Side-chain edits in a minibinder against a SpoIIAA-like protein

The starting design is an 86-residue minibinder that lays its third and fourth helices against a helical surface of its target, a SpoIIAA-like protein from Reichenbachiella.

Starting design: NFDDDEEFEAFIEFLEKLGGDVDLEALANGDPELLKKLREVREGYEIIEEARSPEEGDEEDDEIYMNRLRQLFRAFRPVFLEVLSQ

Target: MKTLFEAEDAIFQFDEDNTTFQFGWKGTVGLASMQKIMRMASEIANAHENVHWLVDRRALEGYDAECRIWIKNDFVNKEGKEMILKIDKIAVLESESPIATIASNVLAEAIKKVNPSIESKTFDYTQPASNWLAGIIVEEPVIEKKSKLRKLFGKK

Predicted structure:
């Protein structure tokens, strides 16, 4: 895993082993960070058939207006289109902010209009999201504490 | 529920006022927390309006728009009621 960009409003990492872009948004995301991250992601995606996205929105409060406008009008159908057509799966760690959630859903819908085949899913934590992106199936206990104790004691 | 629908329709009218030349400081009645929340409501409305399709008659786009307004309403109903109580 390599960190390719880090600022107050965003972190961008690439997991080469799983061909996964990891975006961490924090506070209000500005245009400069978004443009730099999305252009780096697009350039990396040129070398791959498919990419996965892990989007951590848990600290996201929103996006500057010019950031939202740029994504919708100038990125998803233009310079970012080739990368978006390569997205396989998007895993999301969702924000508690209602404004951030509304803004992010608008942007996600713009992306899915370009590539309707994208499979997306929301998670509470990073590990289940990473497992799902990697195609790792983890059996979840029906009753978490009781099922886990039964497995530990019943096998002996 | 008819009462929820009437409140939601009143909320939409409130949003339209927030999108115009309204004095948010006056609406907040000197309460800085309420002022911050009113700015958030206006921002949410602006985001929803930015995303609105200009093409009339697309039922799916109209439904998405209304659902976003309902999401905004549920999140900010307490703010709306606080302004009404003044």
């Amino acid at each position: 895993m390599k960190t390719l960009f880090e600022a107050e409003d965003a972190i961008f990492q690439f997991d080469e082993d799983n061909t996964t872009f990891q975006f961490g948004w924090k506070g209000t995301v500005g245009l400069a960070s978004m443009q730099k991250i999305m252009r780096m992601a697009s350039e990396i995606a040129n070398a791959h058939e498919n990419v996965h996205w892990l989007v951590d929105r848990r600290a996201l409060e929103g996006y500057d207006a010019e950031c939202r406008i740029w994504i919708k009008n100038d990125f998803v159908n233009k310079e970012g289109k080739e990368m978006i057509l390569k997205i396989d799966k998007i895993a999301v760690l969702e924000s508690e902010s209602p404004i951030a959630t509304i803004a992010s859903n608008v942007l996600a819908e713009a992306i899915k209009k370009v590539n309707p085949s994208i499979e997306s899913k929301t998670f509470d934590y990073t590990q289940p999201a990473s497992n799902w992106l990697a195609g790792i199936i983890v059996e979840e206990p029906v009753i978490e504490k009781k099922s886990k104790l039964r497995k530990l004691f019943g096998k002996k | 529920n008819f009462d929820d629908d009437e409140e939601f329709e009143a909320f939409i009218e409130f949003l339209e006022k927030l999108g115009g030349d309204v004095d948010l400081e006056a609406l907040a009645n000197g309460d800085p927390e309420l002022l911050k929340k009113l700015r958030e409501v206006r921002e949410g409305y602006e985001i929803i309006e930015e995303a609105r399709s200009p093409e009339e008659g697309d039922e799916e786009d109209d439904e998405i728009y209304m659902n976003r307004l309902r999401q905004l309403f549920r999140a900010f109903r307490p703010v709306f009621l606080e302004v009404l109580s003044q």

The binder's Ile47, Ile48, Ala51, Leu72, Ala75 and Phe76 cover a nonpolar patch formed by target Pro98, Ile99, Ile102, Ala103 and Val106. Around it, binder Glu43 and Glu50 form salt bridges with target Arg68, while the binder's own Arg68 pairs with target Glu109. All structures and effects on binding described here are computed, and only experiments could confirm them.

The first step, N1S with Q71F, is computed to be favorable, and both edits are kept. In helix 4, Gln71 meets only target Ile102, whereas Phe71 also reaches Pro98 and Thr101. Binder residue 1 has no lasting contact either way, so the gain probably comes from placing a large nonpolar side chain on the patch.

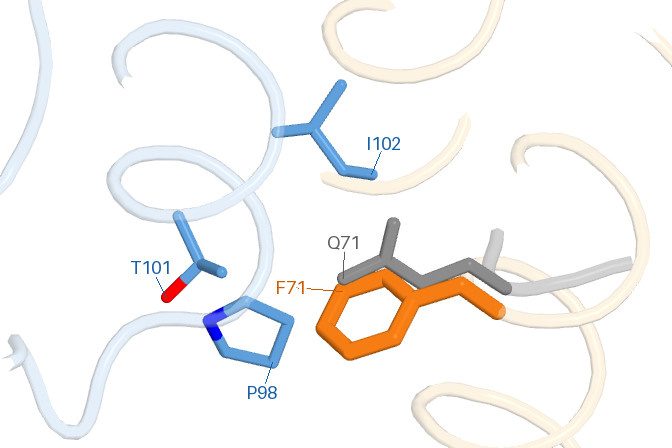
Q71F beside target Pro98, Thr101 and Ile102, with the old side chain in gray, the new one in orange and the target's residues in blue. The close-ups each come from a single predicted structure, whose polar contacts are dashed; some don't hold up in repeat predictions, and the text doesn't count them.

Pairing E50Y with L72D is computed to be strongly unfavorable relative to the best design so far. In helix 3, Tyr50 rests against target Ile69 but gives up the salt bridge to Arg68 and a backbone hydrogen bond to Lys72. In helix 4, Asp72 trades target Ile102 for a hydrogen bond to Asn105, and neighboring contacts rearrange. Both the lost bridge and a charge on the nonpolar patch could be costly.

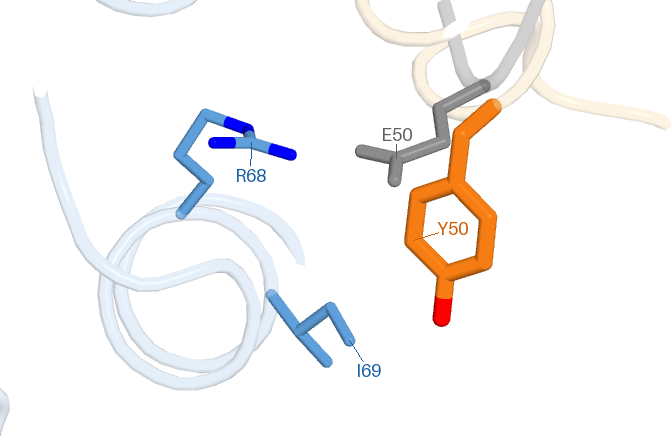
E50Y with target Arg68 and Ile69.

R68M and F71V, both in helix 4, are computed to be unfavorable together. Binder Met68 still touches target Val106 but cannot form the salt bridge to Glu109, and the short Val71 retains only target Ile102. The step does not separate these losses.

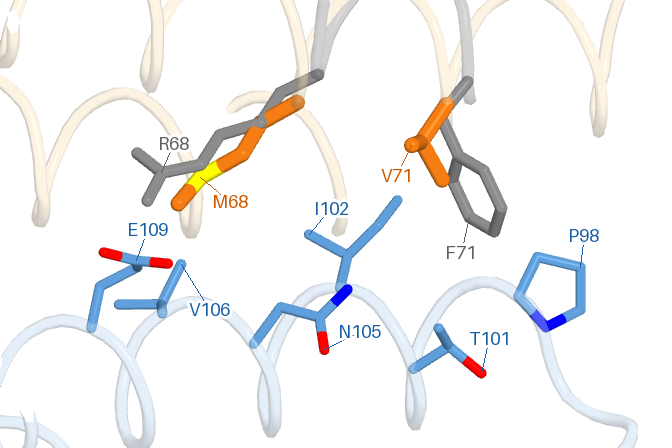
F71V and R68M with target Pro98, Thr101, Ile102, Asn105, Val106 and Glu109.

For E50Y with R68Y, the computed effect is unfavorable. Binder Tyr68 lies against target Asn105 and Val106 and hydrogen-bonds to the Asn105 backbone. Binder Tyr50 keeps the backbone bond to target Lys72, touches Ile69 and hydrogen-bonds to Asn73. These new contacts apparently do not offset losing the salt bridges to target Arg68 and Glu109.

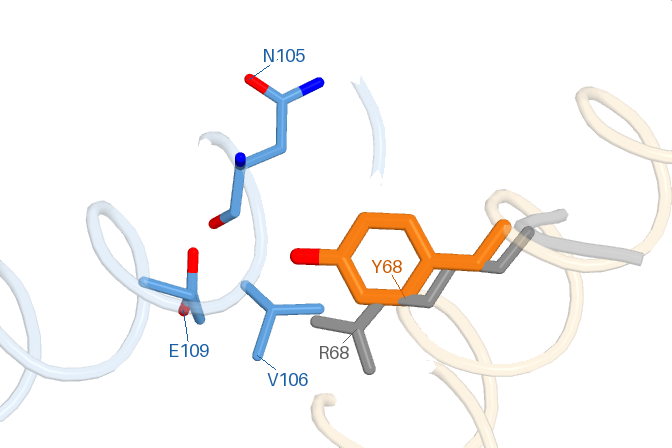
R68Y beside target Asn105, Val106 and Glu109.

The next step combines E7D, F71E and F76M and is computed to be unfavorable. Glu71 only grazes target Ile102 and Asn105, while Met76, also in helix 4, holds target Ile99 but loses Pro98. Binder residue 7, in helix 1, stays out of the interface, leaving poorer coverage of the nonpolar patch as the likely cause.

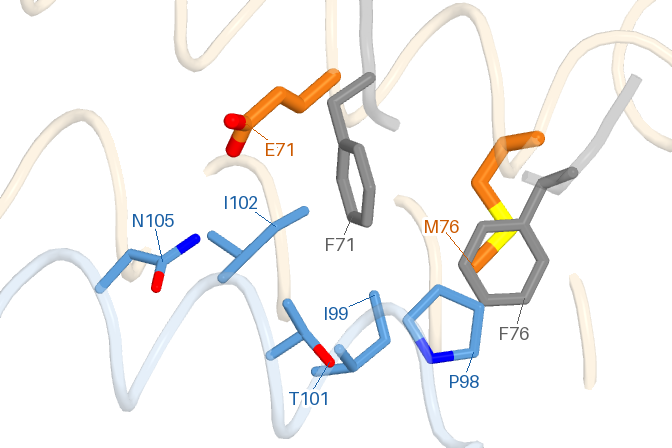
F71E and F76M with target Pro98, Ile99, Thr101, Ile102 and Asn105.

E16K with F71M is computed to be neutral, and neither edit is kept. Lys16, in helix 1, does not engage the target. Met71 retains only target Ile102, and binder Arg68 gains a hydrogen bond to target Asn105. A long nonpolar side chain thus seems able to replace the ring, although contacts alone do not distinguish methionine from glutamine or valine here.

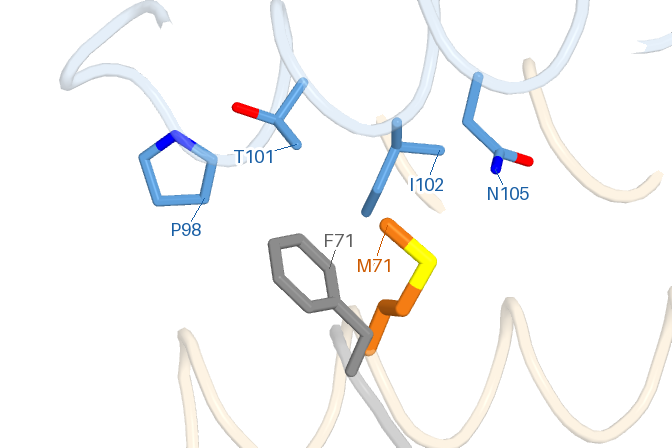
F71M near target Pro98, Thr101, Ile102 and Asn105.

With E50L and F71S, the change is computed to be strongly unfavorable. Leu50 meets target Ile69 and preserves the backbone bond to Lys72, but has no charge to offer Arg68. The small, polar Ser71 loses steady contact altogether. Either edit, or both, may be responsible.

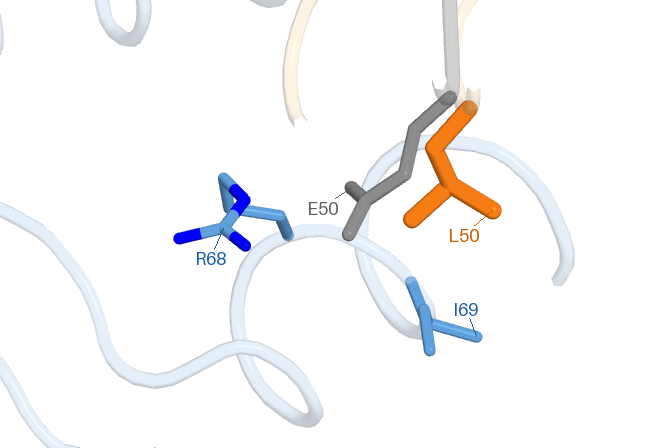
E50L with target Arg68 and Ile69.

Introducing E9A and F76Y is computed to be favorable, and both join the best design so far. Tyr76 covers target Pro98 and Ile99 just as phenylalanine does, and binder residue 9, in helix 1, has no stable contact before or after. Tyrosine keeps the ring and adds a hydroxyl, but the contacts do not explain the gain.

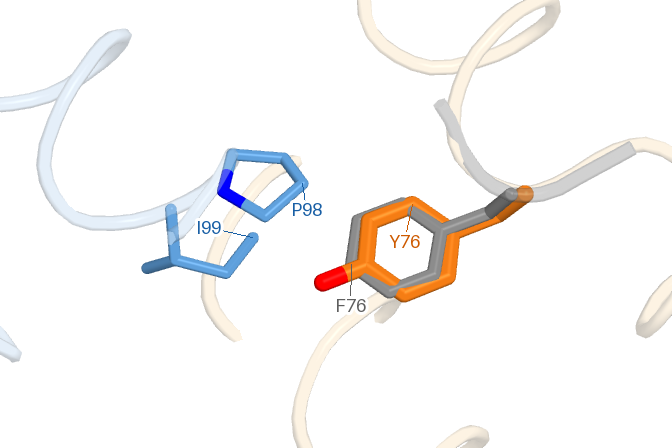
F76Y beside target Pro98 and Ile99.

E50R together with D61E is computed to be unfavorable. In helix 4, Glu61 maintains the aspartate's salt bridge to target Lys113. Arg50, however, merely brushes target Lys72, and both it and binder Ile47 are out of contact with target Arg68. Reversing the charge opposite that arginine is the more plausible cause.

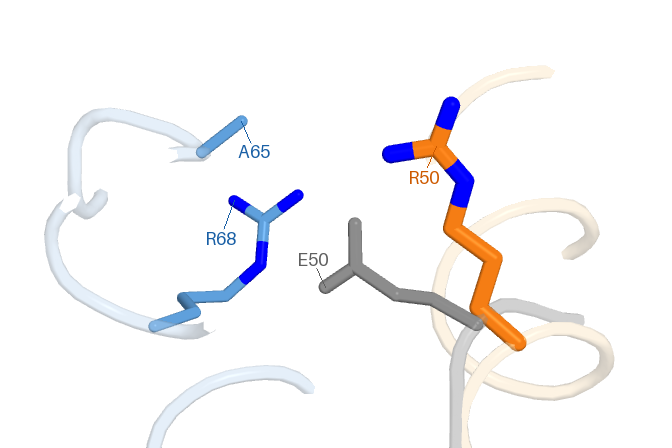
E50R with target Ala65 and Arg68.

The step carrying E40R and A51K is computed to be strongly unfavorable. Beforehand, these helix 3 positions touch target Ile99 and Val106, respectively. The variant cannot be placed reliably on the target, so its contacts are unknown. A long, charged lysine may fit poorly in the alanine's space, though E40R could also contribute.

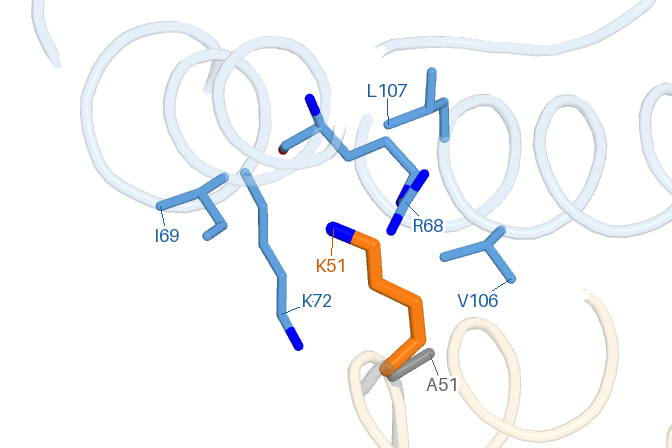
A51K laid onto the earlier design's pose, with target Arg68, Ile69, Lys72, Val106 and Leu107.

F2L, R68W and S85A are computed to be favorable as a set, and all are carried forward. Binder Trp68 keeps contact with target Val106 and lies against Glu109 in place of the salt bridge. Binder residues 2, in a loop, and 85, in helix 4, form no lasting contacts. The broad indole ring probably supplies the gain, which suggests that this salt bridge is replaceable.

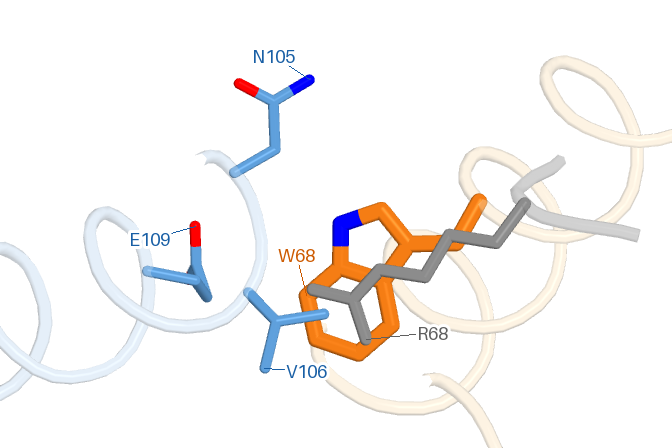
R68W beside target Asn105, Val106 and Glu109.

Combining E43N, I47R and I64V is computed to be strongly unfavorable. In the best design so far, Glu43 and Ile47 of helix 3 cover target Ile99, Arg68 and Ala103, and Ile64 of helix 4 meets target Glu109. The variant has no dependable modelled position. Arg47 would bring a positive charge close to target Arg68, a possible cause that this step does not isolate.

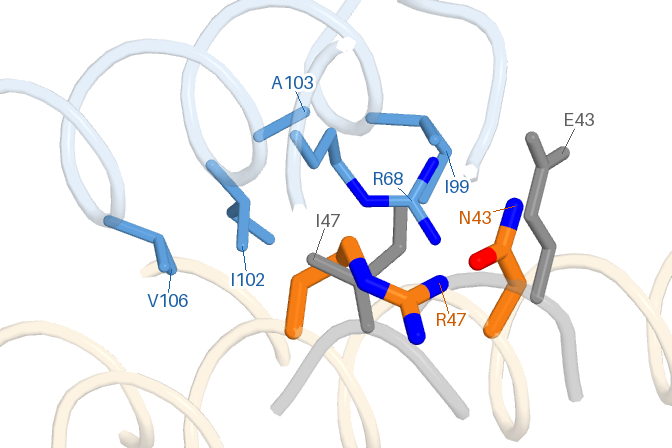
I47R and E43N with target Arg68, Ile99, Ile102, Ala103 and Val106.

I12L in helix 1 and K36R in helix 3 are computed to make little difference and are dropped. Both preserve side-chain character at positions without steady target contact.

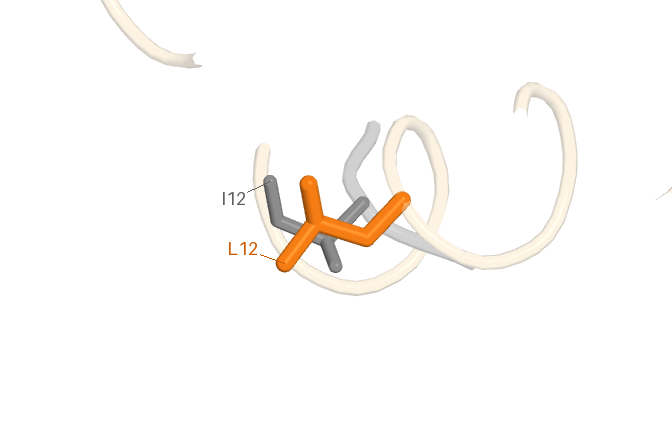
I12L, with no target residue close enough to draw.

For E7Q, V22A and E46N, the computed effect is neutral, so the best design so far stands. These positions, in helix 1, a loop and helix 3, make no persistent contact with the target in either form.

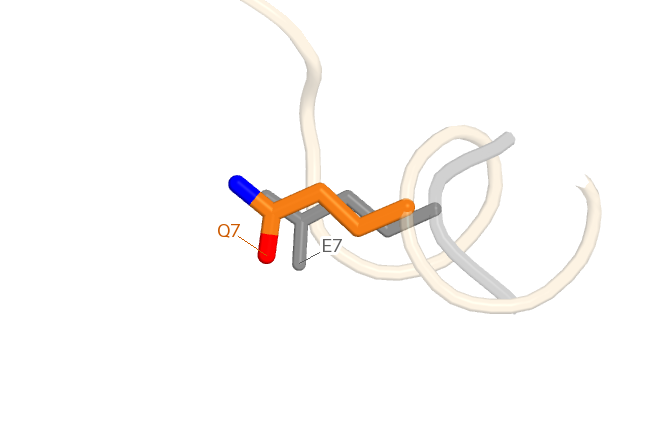
E7Q, with no target residue within drawing range.

A step with A10L, S53D and E82A is also computed to be neutral and is not retained. The edits fall in helix 1, a loop and helix 4, and none creates or removes a stable contact at its position.

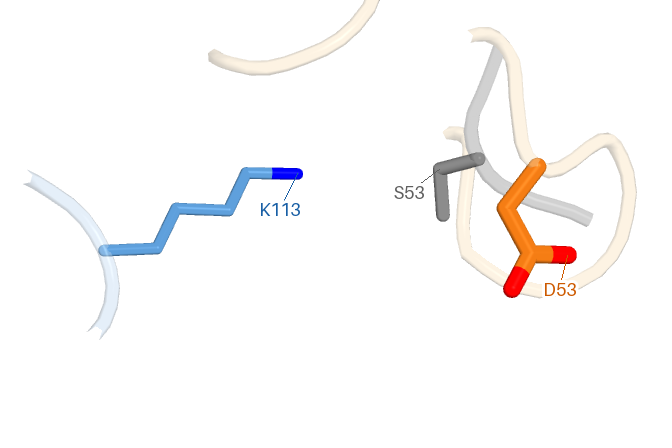
S53D with target Lys113.

K36R and S53D, tried as a pair, leave computed binding about where it was. Although the acidic Asp53 lies in the vicinity of target Lys113, no lasting salt bridge forms, and binder Arg36 again finds no partner on the target.

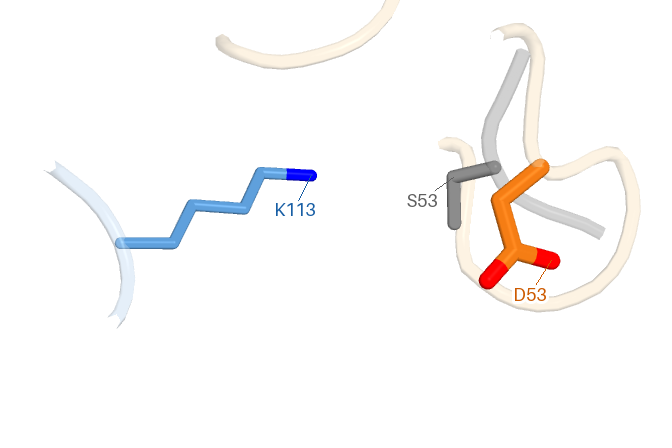
The S53D edit and target Lys113.

V41I with S53D is computed to be neutral, and the design again stays as it is. Binder residue 41 belongs to helix 3, yet neither valine nor the larger isoleucine engages the target, and Asp53 remains unpaired across the interface.

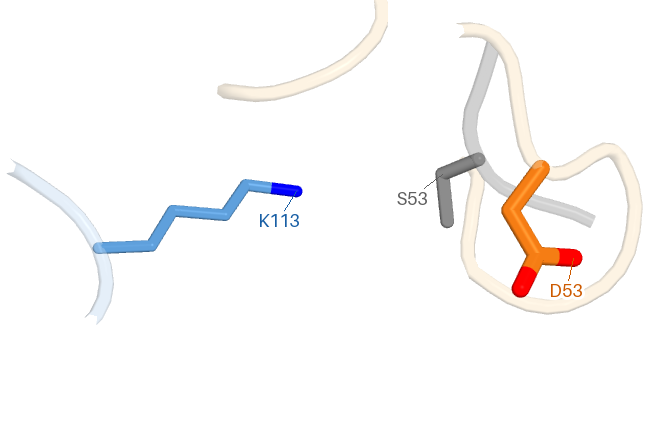
Target Lys113 shown with S53D.

E40I with I47Y is computed to be strongly unfavorable. Ile40 still touches target Ile99, and Tyr47 adds Ile99 to its contacts with target Arg68 and Ala103. In helix 4, however, Ile64 loses target Glu109, and Trp68 shifts from target Val106 to Ile102 and Asn105. The bulkier ring may alter how the helices seat, though the loss of binder Glu40 could matter too.

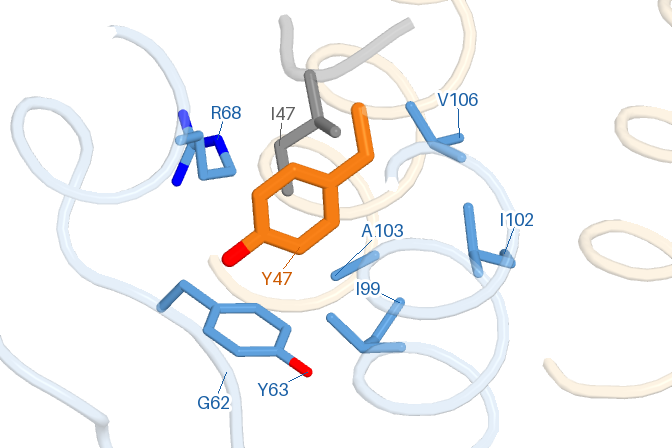
I47Y among target Gly62, Tyr63, Arg68, Ile99, Ile102, Ala103 and Val106.

The best design overall carries N1S, F2L, E9A, R68W, Q71F, F76Y and S85A. It is computed to be far more favorable than the starting design, and its interface is predicted with confidence.

Final design: SLDDDEEFAAFIEFLEKLGGDVDLEALANGDPELLKKLREVREGYEIIEEARSPEEGDEEDDEIYMNWLRFLFRAYRPVFLEVLAQ

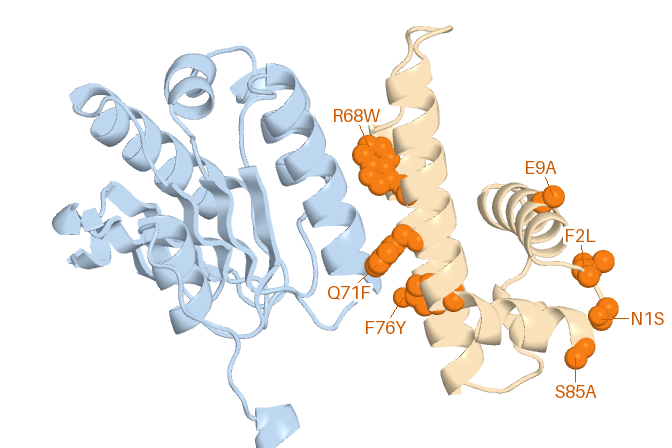
The whole final complex, with the target in pale blue, the binder in pale orange and side chains that differ from the start as orange spheres.

Against this target, the predictions favor large, mostly nonpolar side chains along binder helix 4: tryptophan at 68 over target Val106 and Glu109, phenylalanine or methionine at 71 over target Ile102, and tyrosine at 76 over target Pro98 and Ile99. They also favor keeping the binder's aliphatic Ile47 and Leu72, its small Ala51, and the acidic Glu50 opposite target Arg68. Binder Glu40, Glu43, Ile48, Ile64 and Ala75 complete the packing, and Asp61 pairs with target Lys113.

Because every step combines edits, these preferences for single positions are inferences. The predictions argue against removing or reversing the charge at binder position 50, placing charge at 47, 51 or 72, adding bulk at 47, and using small or polar residues at 71. Edits confined to positions without target contact leave predicted binding essentially unchanged.